Nanobody replacements against an AAA+ ATPase domain-containing protein

The target, an AAA+ ATPase domain-containing protein: MNPVPQLEPLLKQLRLSGILDSLDARNRQAIEAKLAYTDFLALLVQDEIARRDQRQFAQRLRKAQVIGDKTLERFDYTHSPSVNHALIAELATCRFVTEHSSVLIAGPTGTGKSHLVQSLCHCALRAGHEVLFISHTKLLAQLQAARATDTFERKLRQLARIDVLAIDDFGLRPMRSPQDEDFHDLIDARYERTTSLLTSNLHFDEWGAAFPNKLMGAATLDRLRDGAYRIVLDGETRRKPRPMPESTSAARIPPATLQAAR

The starting nanobody binder, numbered sequentially along its chain: QVQLVESGGGLVQPGGSLRLSCAASGFILRIASMGWYRQAPGKQRELVARFFTDLPPYYADSVKGRFTISGDNAKNTVYLQMNSLKPEDTAVYYCNANIRNLLRPRGSYSYWGQGTQVTVSS

Modelled complex:
Amino acid sequence: MNPVPQLEPLLKQLRLSGILDSLDARNRQAIEAKLAYTDFLALLVQDEIARRDQRQFAQRLRKAQVIGDKTLERFDYTHSPSVNHALIAELATCRFVTEHSSVLIAGPTGTGKSHLVQSLCHCALRAGHEVLFISHTKLLAQLQAARATDTFERKLRQLARIDVLAIDDFGLRPMRSPQDEDFHDLIDARYERTTSLLTSNLHFDEWGAAFPNKLMGAATLDRLRDGAYRIVLDGETRRKPRPMPESTSAARIPPATLQAAR
Amino acid sequence: QVQLVESGGGLVQPGGSLRLSCAASGFILRIASMGWYRQAPGKQRELVARFFTDLPPYYADSVKGRFTISGDNAKNTVYLQMNSLKPEDTAVYYCNANIRNLLRPRGSYSYWGQGTQVTVSS
Repeated sequence: MNPVPQLEPLLKQLRLSGILDSLDARNRQAIEAKLAYTDFLALLVQDEIARRDQRQFAQRLRKAQVIGDKTLERFDYTHSPSVNHALIAELATCRFVTEHSSVLIAGPTGTGKSHLVQSLCHCALRAGHEVLFISHTKLLAQLQAARATDTFERKLRQLARIDVLAIDDFGLRPMRSPQDEDFHDLIDARYERTTSLLTSNLHFDEWGAAFPNKLMGAATLDRLRDGAYRIVLDGETRRKPRPMPESTSAARIPPATLQAAR
Repeated sequence: QVQLVESGGGLVQPGGSLRLSCAASGFILRIASMGWYRQAPGKQRELVARFFTDLPPYYADSVKGRFTISGDNAKNTVYLQMNSLKPEDTAVYYCNANIRNLLRPRGSYSYWGQGTQVTVSS
């Protein structure tokens, strides 16, 4: 008749809380809809799969240091009216993560760079990727601390392995030696293997100014820019919109959809 | 083994309707992001409509109001209802899934169907 009292301790022992929580509702559904036994079992298994997916997401989210309400649904496009919505929708699929393509976001304060990058982090977390959101300054401090404790190579491999490393406020302060070498080593270790997201108040052609060694800067930026998606957030909402190049009417798929505004 | 099988394409007159289906196997829709792309001859593949986890569905501007994406979790199938079809909608339509494999520690995988031809002409 109703075996739930006998099943509860067994389902808990097997850690099948998704099945336990939905069992009564699914049983009523199966009776009313006259489901086959295998359809009923499939629904229960799907409920358990969905529960485990939610728990894994919650764990990844806790480690990522992303603000919970900085989602793409809440992004205010009125502060950046030139943003290509089709590109944002394509990035939200997180294909750029499996491609190991970087995303570079430039624009003035108040255009929503930090919100947009955190929104893409949320998409990546939902897609099953490990994410870390961190300021450029704090990232450099962690690498310096690891050098002081003779753990630099371990820390570098740890950061290099993260599927999506989102670095906020790149170049807010110019790097000092050997910070540029540390940063280069990290970017080189990630190149073609994992995805990096960067935001900066600097225009893309000004990013070299963040590096005390110009040759190191050029090498680092070549790796970041290779195959990258570039997004410019423009705070000039009252200006007449520039007509977009009609190459997008040729239905080109990324990465050429968003050419750098430079 | 993940498979996506599109169906429902064909020849239709302008102003007509078609319903495309994408039957999925090897994963469940509830943990996937499913979408429809199309590619016209000589053009690049473009996103037409997509489900996202925790976001409203996306529609390309060229199809907004005419096309509707929907899903049936019990049948593990995603649909694209295409109304008021125009000759410029002529293309091969592809189903795409981005899925998580919960048996692996992390990552997402992208899968494509073989495509179904839609032709709109008088």

All structures and binding effects here are computed rather than measured, and they could be mistaken.

Step 1. How do I28V and F52L affect affinity? The binder's Ile28 rests on target Gln46 and Ile49, and its Phe52 covers target Ala89, Ala92 and Thr93.

Result: Predicted affinity falls sharply, and no reliable binding pose emerges. Both side chains shrink, perhaps leaving their patches poorly covered, though either could be responsible.

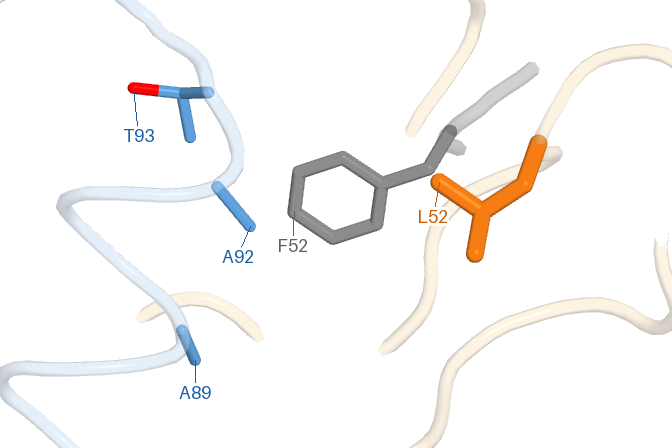
F52L beside target Ala89, Ala92 and Thr93, with the old side chain gray, the new one orange and target residues blue. Dashes in these pictures mark polar contacts in a single prediction; the description keeps to bonds found in a majority of the models.

Step 2. Do T53I and S108F weaken the interaction? The binder's Thr53 lies against target Arg126, while Ser108 grazes target Thr98, Ala127 and His129.

Result: Yes, the modelled interaction weakens greatly and its geometry becomes uncertain. Both replacements exchange a hydroxyl for hydrophobic bulk, and the rigid ring may be hard to accommodate.

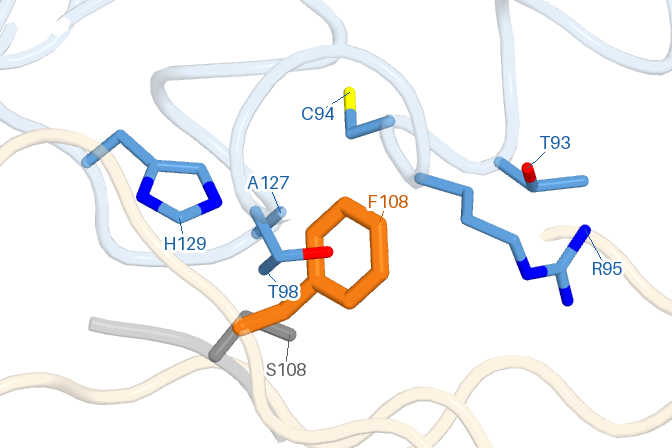
S108F overlaid on the earlier pose, near target Thr98, Ala127 and His129.

Step 3. Would I31M and R100D leave binding unaffected? The binder's Ile31 touches target Ile49 and Asp53. Its Arg100 forms a salt bridge with target Asp53, hydrogen-bonds to the Arg126 backbone and contacts Ala127 and Gly128.

Result: No, binding is predicted to drop steeply, with no trustworthy pose. Putting a negative charge near target Asp53 is a likely cause, although I31M may contribute.

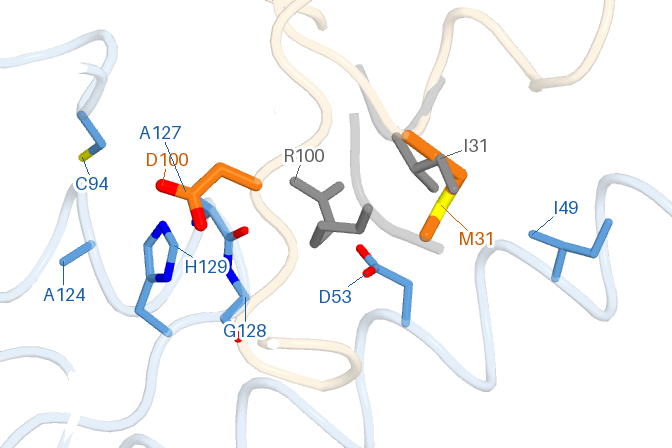
R100D and I31M overlaid on the earlier pose, near target Ile49, Asp53 and Ala127.

Step 4. What happens to binding with L55W and L102T? The binder's Leu55 sits against target Leu72 and Glu73, and Leu102 against target Ile49 and Asp53.

Result: Predicted binding decreases greatly, and the binder cannot be placed reliably. Tryptophan may be too large for one site, or threonine too short and polar for the other.

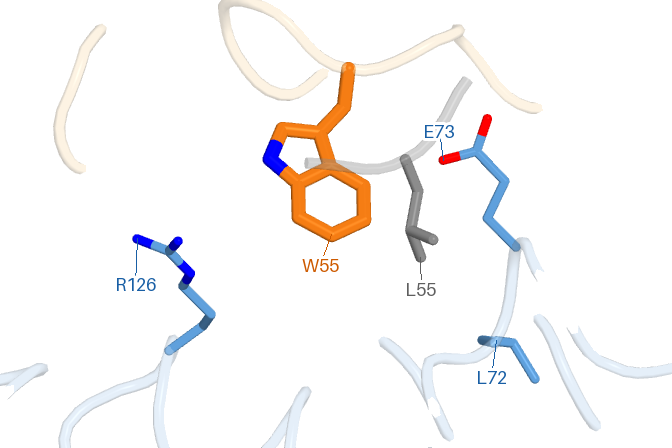
L55W overlaid on the earlier pose, near target Leu72, Glu73 and Arg126.

Step 5. What is the effect of R30L and L102R on affinity? The binder's Arg30 pairs with target Asp47 but also lies near the like-charged Arg26. Its Leu102 contacts target Ile49 and Asp53.

Result: Computed affinity is far lower, with no dependable pose. Losing the salt bridge could matter, as could losing leucine's nonpolar contact with target Ile49.

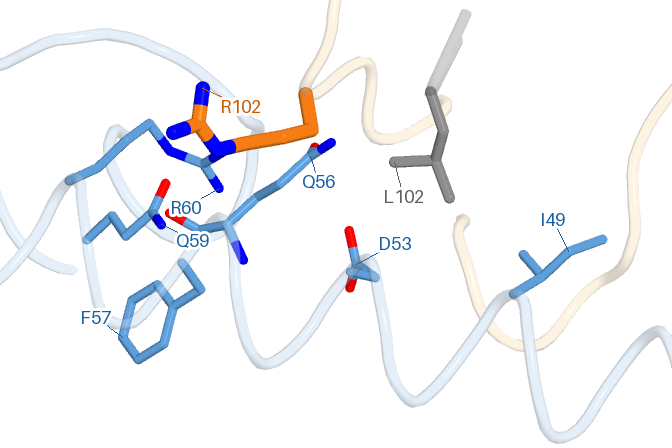
L102R overlaid on the earlier pose, near target Ile49, Asp53 and Arg60.

Step 6. Does R50T weaken the interaction? The binder's Arg50, in CDR2, leans on target Thr93 and sits close to the positive Arg95.

Result: Yes, the predicted interaction is much weaker and the pose unresolved. The contacts do not explain this well, since removing a repulsion should help. This particular design may depend on arginine's contact with target Thr93. The starting sequence remains the best design so far.

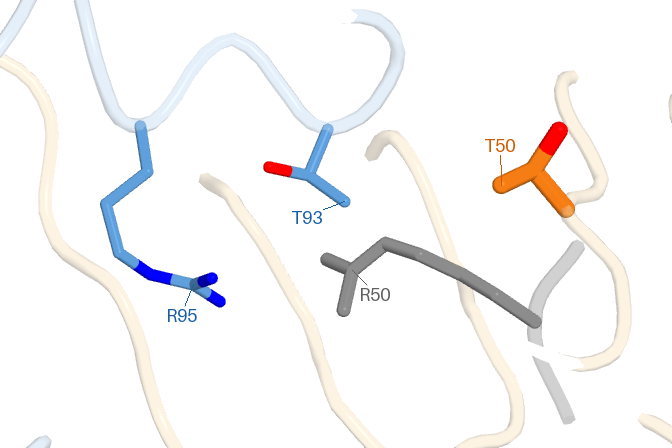
R50T near target Thr93 and Arg95.

Step 7. Is it true that N98T leaves binding unaffected? The binder's Asn98, in CDR3, hydrogen-bonds to the backbone of target Thr93.

Result: No, binding is expected to rise, and N98T is carried forward. Threonine keeps the hydrogen bond, and its compact, branched shape may seat the loop better. The binder's Ser108 gains a hydrogen bond to target His129, while Ser110 and Asp54 settle against target Arg95 and Arg126, respectively. Binder Arg30 leaves target Arg26 and Asp47, and binder Ile31 leaves target Ile49.

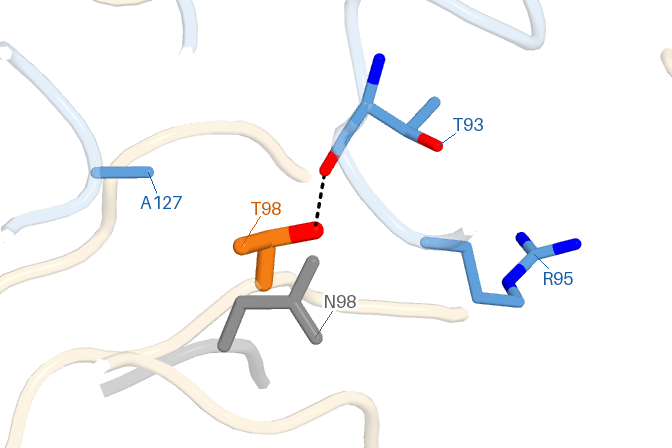
N98T near target Thr93, Arg95 and Ala127.

Step 8. What do D54G, L102K and S108P do to binding? The binder's Asp54 forms a salt bridge with target Arg126, and Leu102 touches target Ile49 and Asp53. Its Ser108 hydrogen-bonds to target His129 and the Ala127 backbone.

Result: Predicted binding falls far below that of the best design so far, with no credible pose. Proline cannot donate hydrogen bonds and may distort the loop, but the lost salt bridge or leucine could equally be responsible.

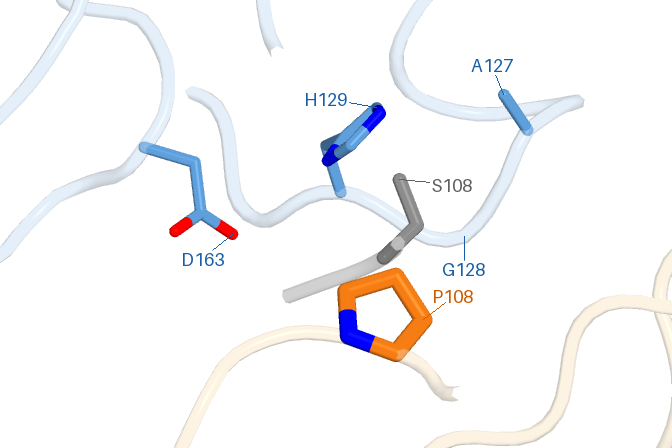
S108P near target Ala127, Gly128 and His129.

Step 9. How do F52I and S110Q affect affinity? The binder's Phe52 now rests on target Ala92, and Ser110 on target Arg95.

Result: Modelled affinity decreases sharply, and the placement is unreliable. Both aliphatic replacements for Phe52 have fared poorly, suggesting that a flat ring suits this small-residue helix surface, although neither was tried alone.

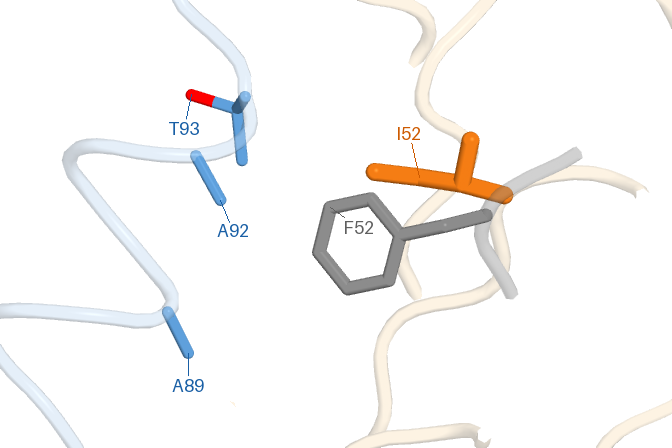
F52I overlaid on the earlier pose, near target Ala89, Ala92 and Thr93.

Step 10. Do L29Y and S108I weaken the interaction? The binder's Leu29, in CDR1, has no consistent target contact. Its Ser108 touches target Ala127 and hydrogen-bonds to that residue's backbone and to His129.

Result: No, the predicted interaction tightens, and both replacements are kept. Tyr29 covers target Ile49, Ala50 and Asp53 and hydrogen-bonds to Asp53. A ring with a polar tip plausibly suits this mixed patch, though its contribution is not isolated. Ile108 stays against target Ala127, and its backbone hydrogen-bonds to target Thr98. Binder Phe52 regains target Ala89, while losses include the salt bridge from binder Asp54 to target Arg126.

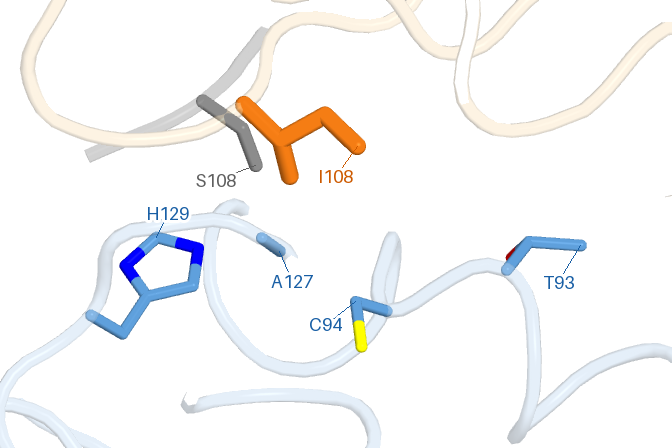
S108I near target Thr93, Ala127 and His129.

Step 11. Would S33Q and N96Q leave binding unaffected? The binder's Ser33 brushes target Thr93, and Asn96 hydrogen-bonds to target Arg95.

Result: No, computed binding drops heavily, without a convincing pose. Both side chains stay polar but lengthen, so they may push the binder away from the helix.

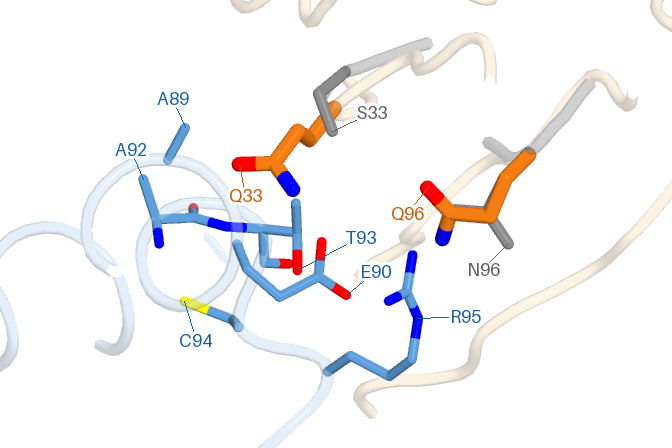
N96Q and S33Q overlaid on the earlier pose, near target Thr93 and Arg95.

Step 12. What happens to binding with A32V, T98L and S110D? The binder's Ala32 makes no lasting target contact, its Thr98 lies against target Thr93, and Ser110 touches target Arg95.

Result: Predicted binding decreases greatly. Yet Asp110 forms a salt bridge with target Arg95, Leu98 still meets target Thr93, Val32 grazes it, and binder Leu47 gains target Glu90. These contacts do not explain the decline, and a new salt bridge evidently guarantees nothing.

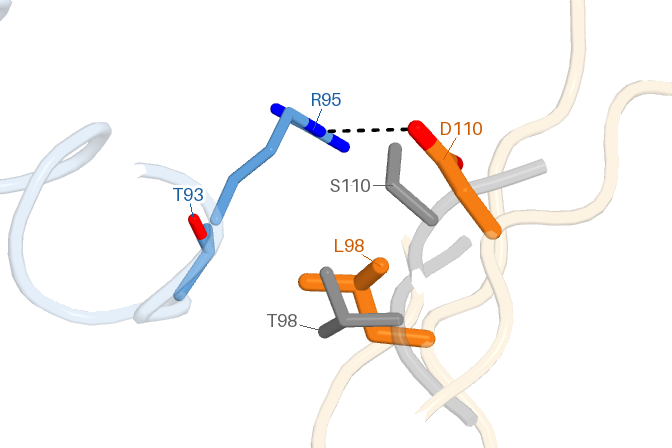
T98L and S110D near target Thr93 and Arg95.

Step 13. What is the effect of Y58V and R100Q on affinity? The binder's Tyr58 spans target His85, Ala86 and Ala89. Its Arg100 pairs with target Asp53, touches Ala127 and lies near the like-charged Arg60.

Result: Expected affinity is far lower, and the binder adopts a different pose. Val58 meets target Ala33, while Gln100 touches target Ala50 and hydrogen-bonds to Gln54. The ring, the positive charge or both probably anchored the earlier arrangement.

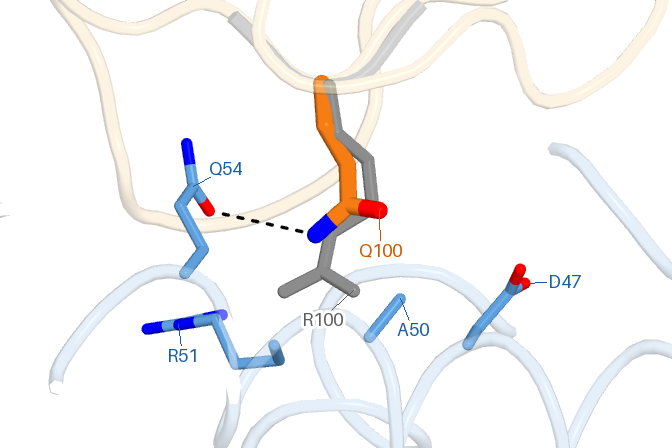
R100Q near target Ala50 and Gln54, with the old binder overlaid on the new pose.

Step 14. Do A32V, R50T and I108S weaken the interaction? The binder's Ala32 has no regular target partner, and Arg50 touches target Thr93 near Arg95. Its Ile108 rests on target Ala127, with a backbone hydrogen bond to target Thr98.

Result: No, the modelled interaction tightens, and all three are carried forward. Val32 reaches target Ala127, Thr50 only skims target Thr93, and the restored Ser108 hydrogen-bonds to target His129 through both side chain and backbone. Binder Ser33 gains contact with target Thr93, binder Thr98 regains its hydrogen bond there, and binder Arg100 meets target Gly128. Closer fit and less repulsion from target Arg95 may both help. R50T was harmful alone in the starting design, so its effect appears to depend on the surrounding sequence.

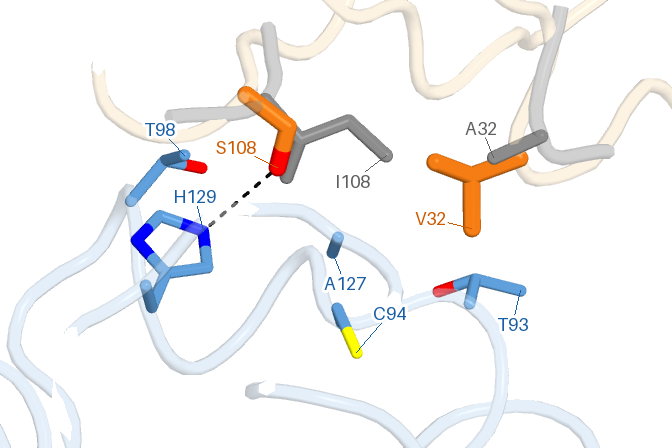
I108S and A32V near target Thr93, Ala127 and His129.

Step 15. Is it true that T50K and R106L leave binding unaffected? The binder's Thr50 lightly contacts target Thr93, and Arg106 forms salt bridges with target Glu130 and Asp163.

Result: No, predicted binding drops steeply and the pose shifts. Lys50 pairs with target Glu90, but Leu106 merely grazes target Gly128 and His129. Binder Tyr29 loses target Ile49 and Asp53, while binder Phe27 picks up target Ala42 and Leu43. Losing the charge pairing at the acidic patch is a plausible cause, though T50K may share the blame.

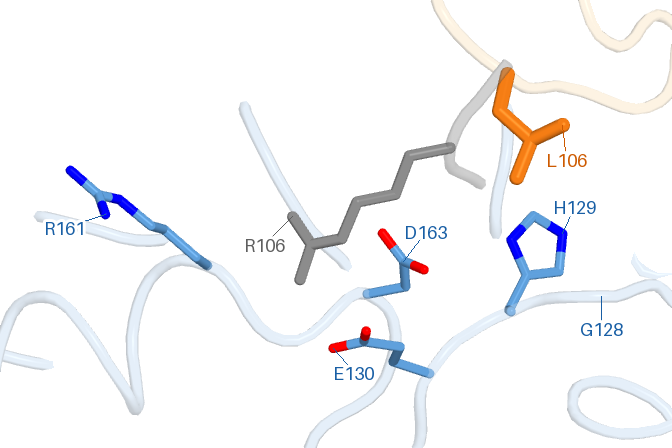
R106L near target Gly128, His129, Glu130 and Asp163.

The best design overall comes from step 14 and carries L29Y, A32V, R50T and N98T. It is predicted to bind far better than the start, with a confidently modelled interface.

Its sequence: QVQLVESGGGLVQPGGSLRLSCAASGFIYRIVSMGWYRQAPGKQRELVATFFTDLPPYYADSVKGRFTISGDNAKNTVYLQMNSLKPEDTAVYYCNATIRNLLRPRGSYSYWGQGTQVTVSS

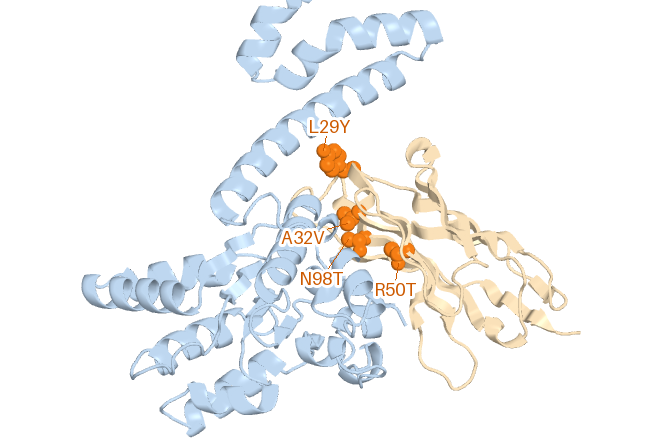
The final complex, with the target pale blue, the binder pale orange and side chains that differ from the start as orange spheres.

The predictions favor a binder that covers the target's helix from His85 to Arg95 with aromatic rings, Phe52 and Tyr58, and meets its polar groups with Tyr37, Asn96 and Thr98. Short side chains suit binder positions 33 and 110 nearby. The target's Ile49 patch favors binder Tyr29 and a nonpolar Leu102, and target Leu72 is met by binder Leu55. Positive binder residues belong opposite the acids, with Arg100 facing target Asp53 and Arg106 facing target Glu130 and Asp163. Compact binder residues Val32, Gly107 and Ser108 fit along target Ala127 to His129.

The predictions argue against removing those rings or the two arginines, making binder position 102 polar, lengthening 33 and 96, or putting phenylalanine or proline at 108. Most of these replacements came in combinations, so each individual warning is an inference.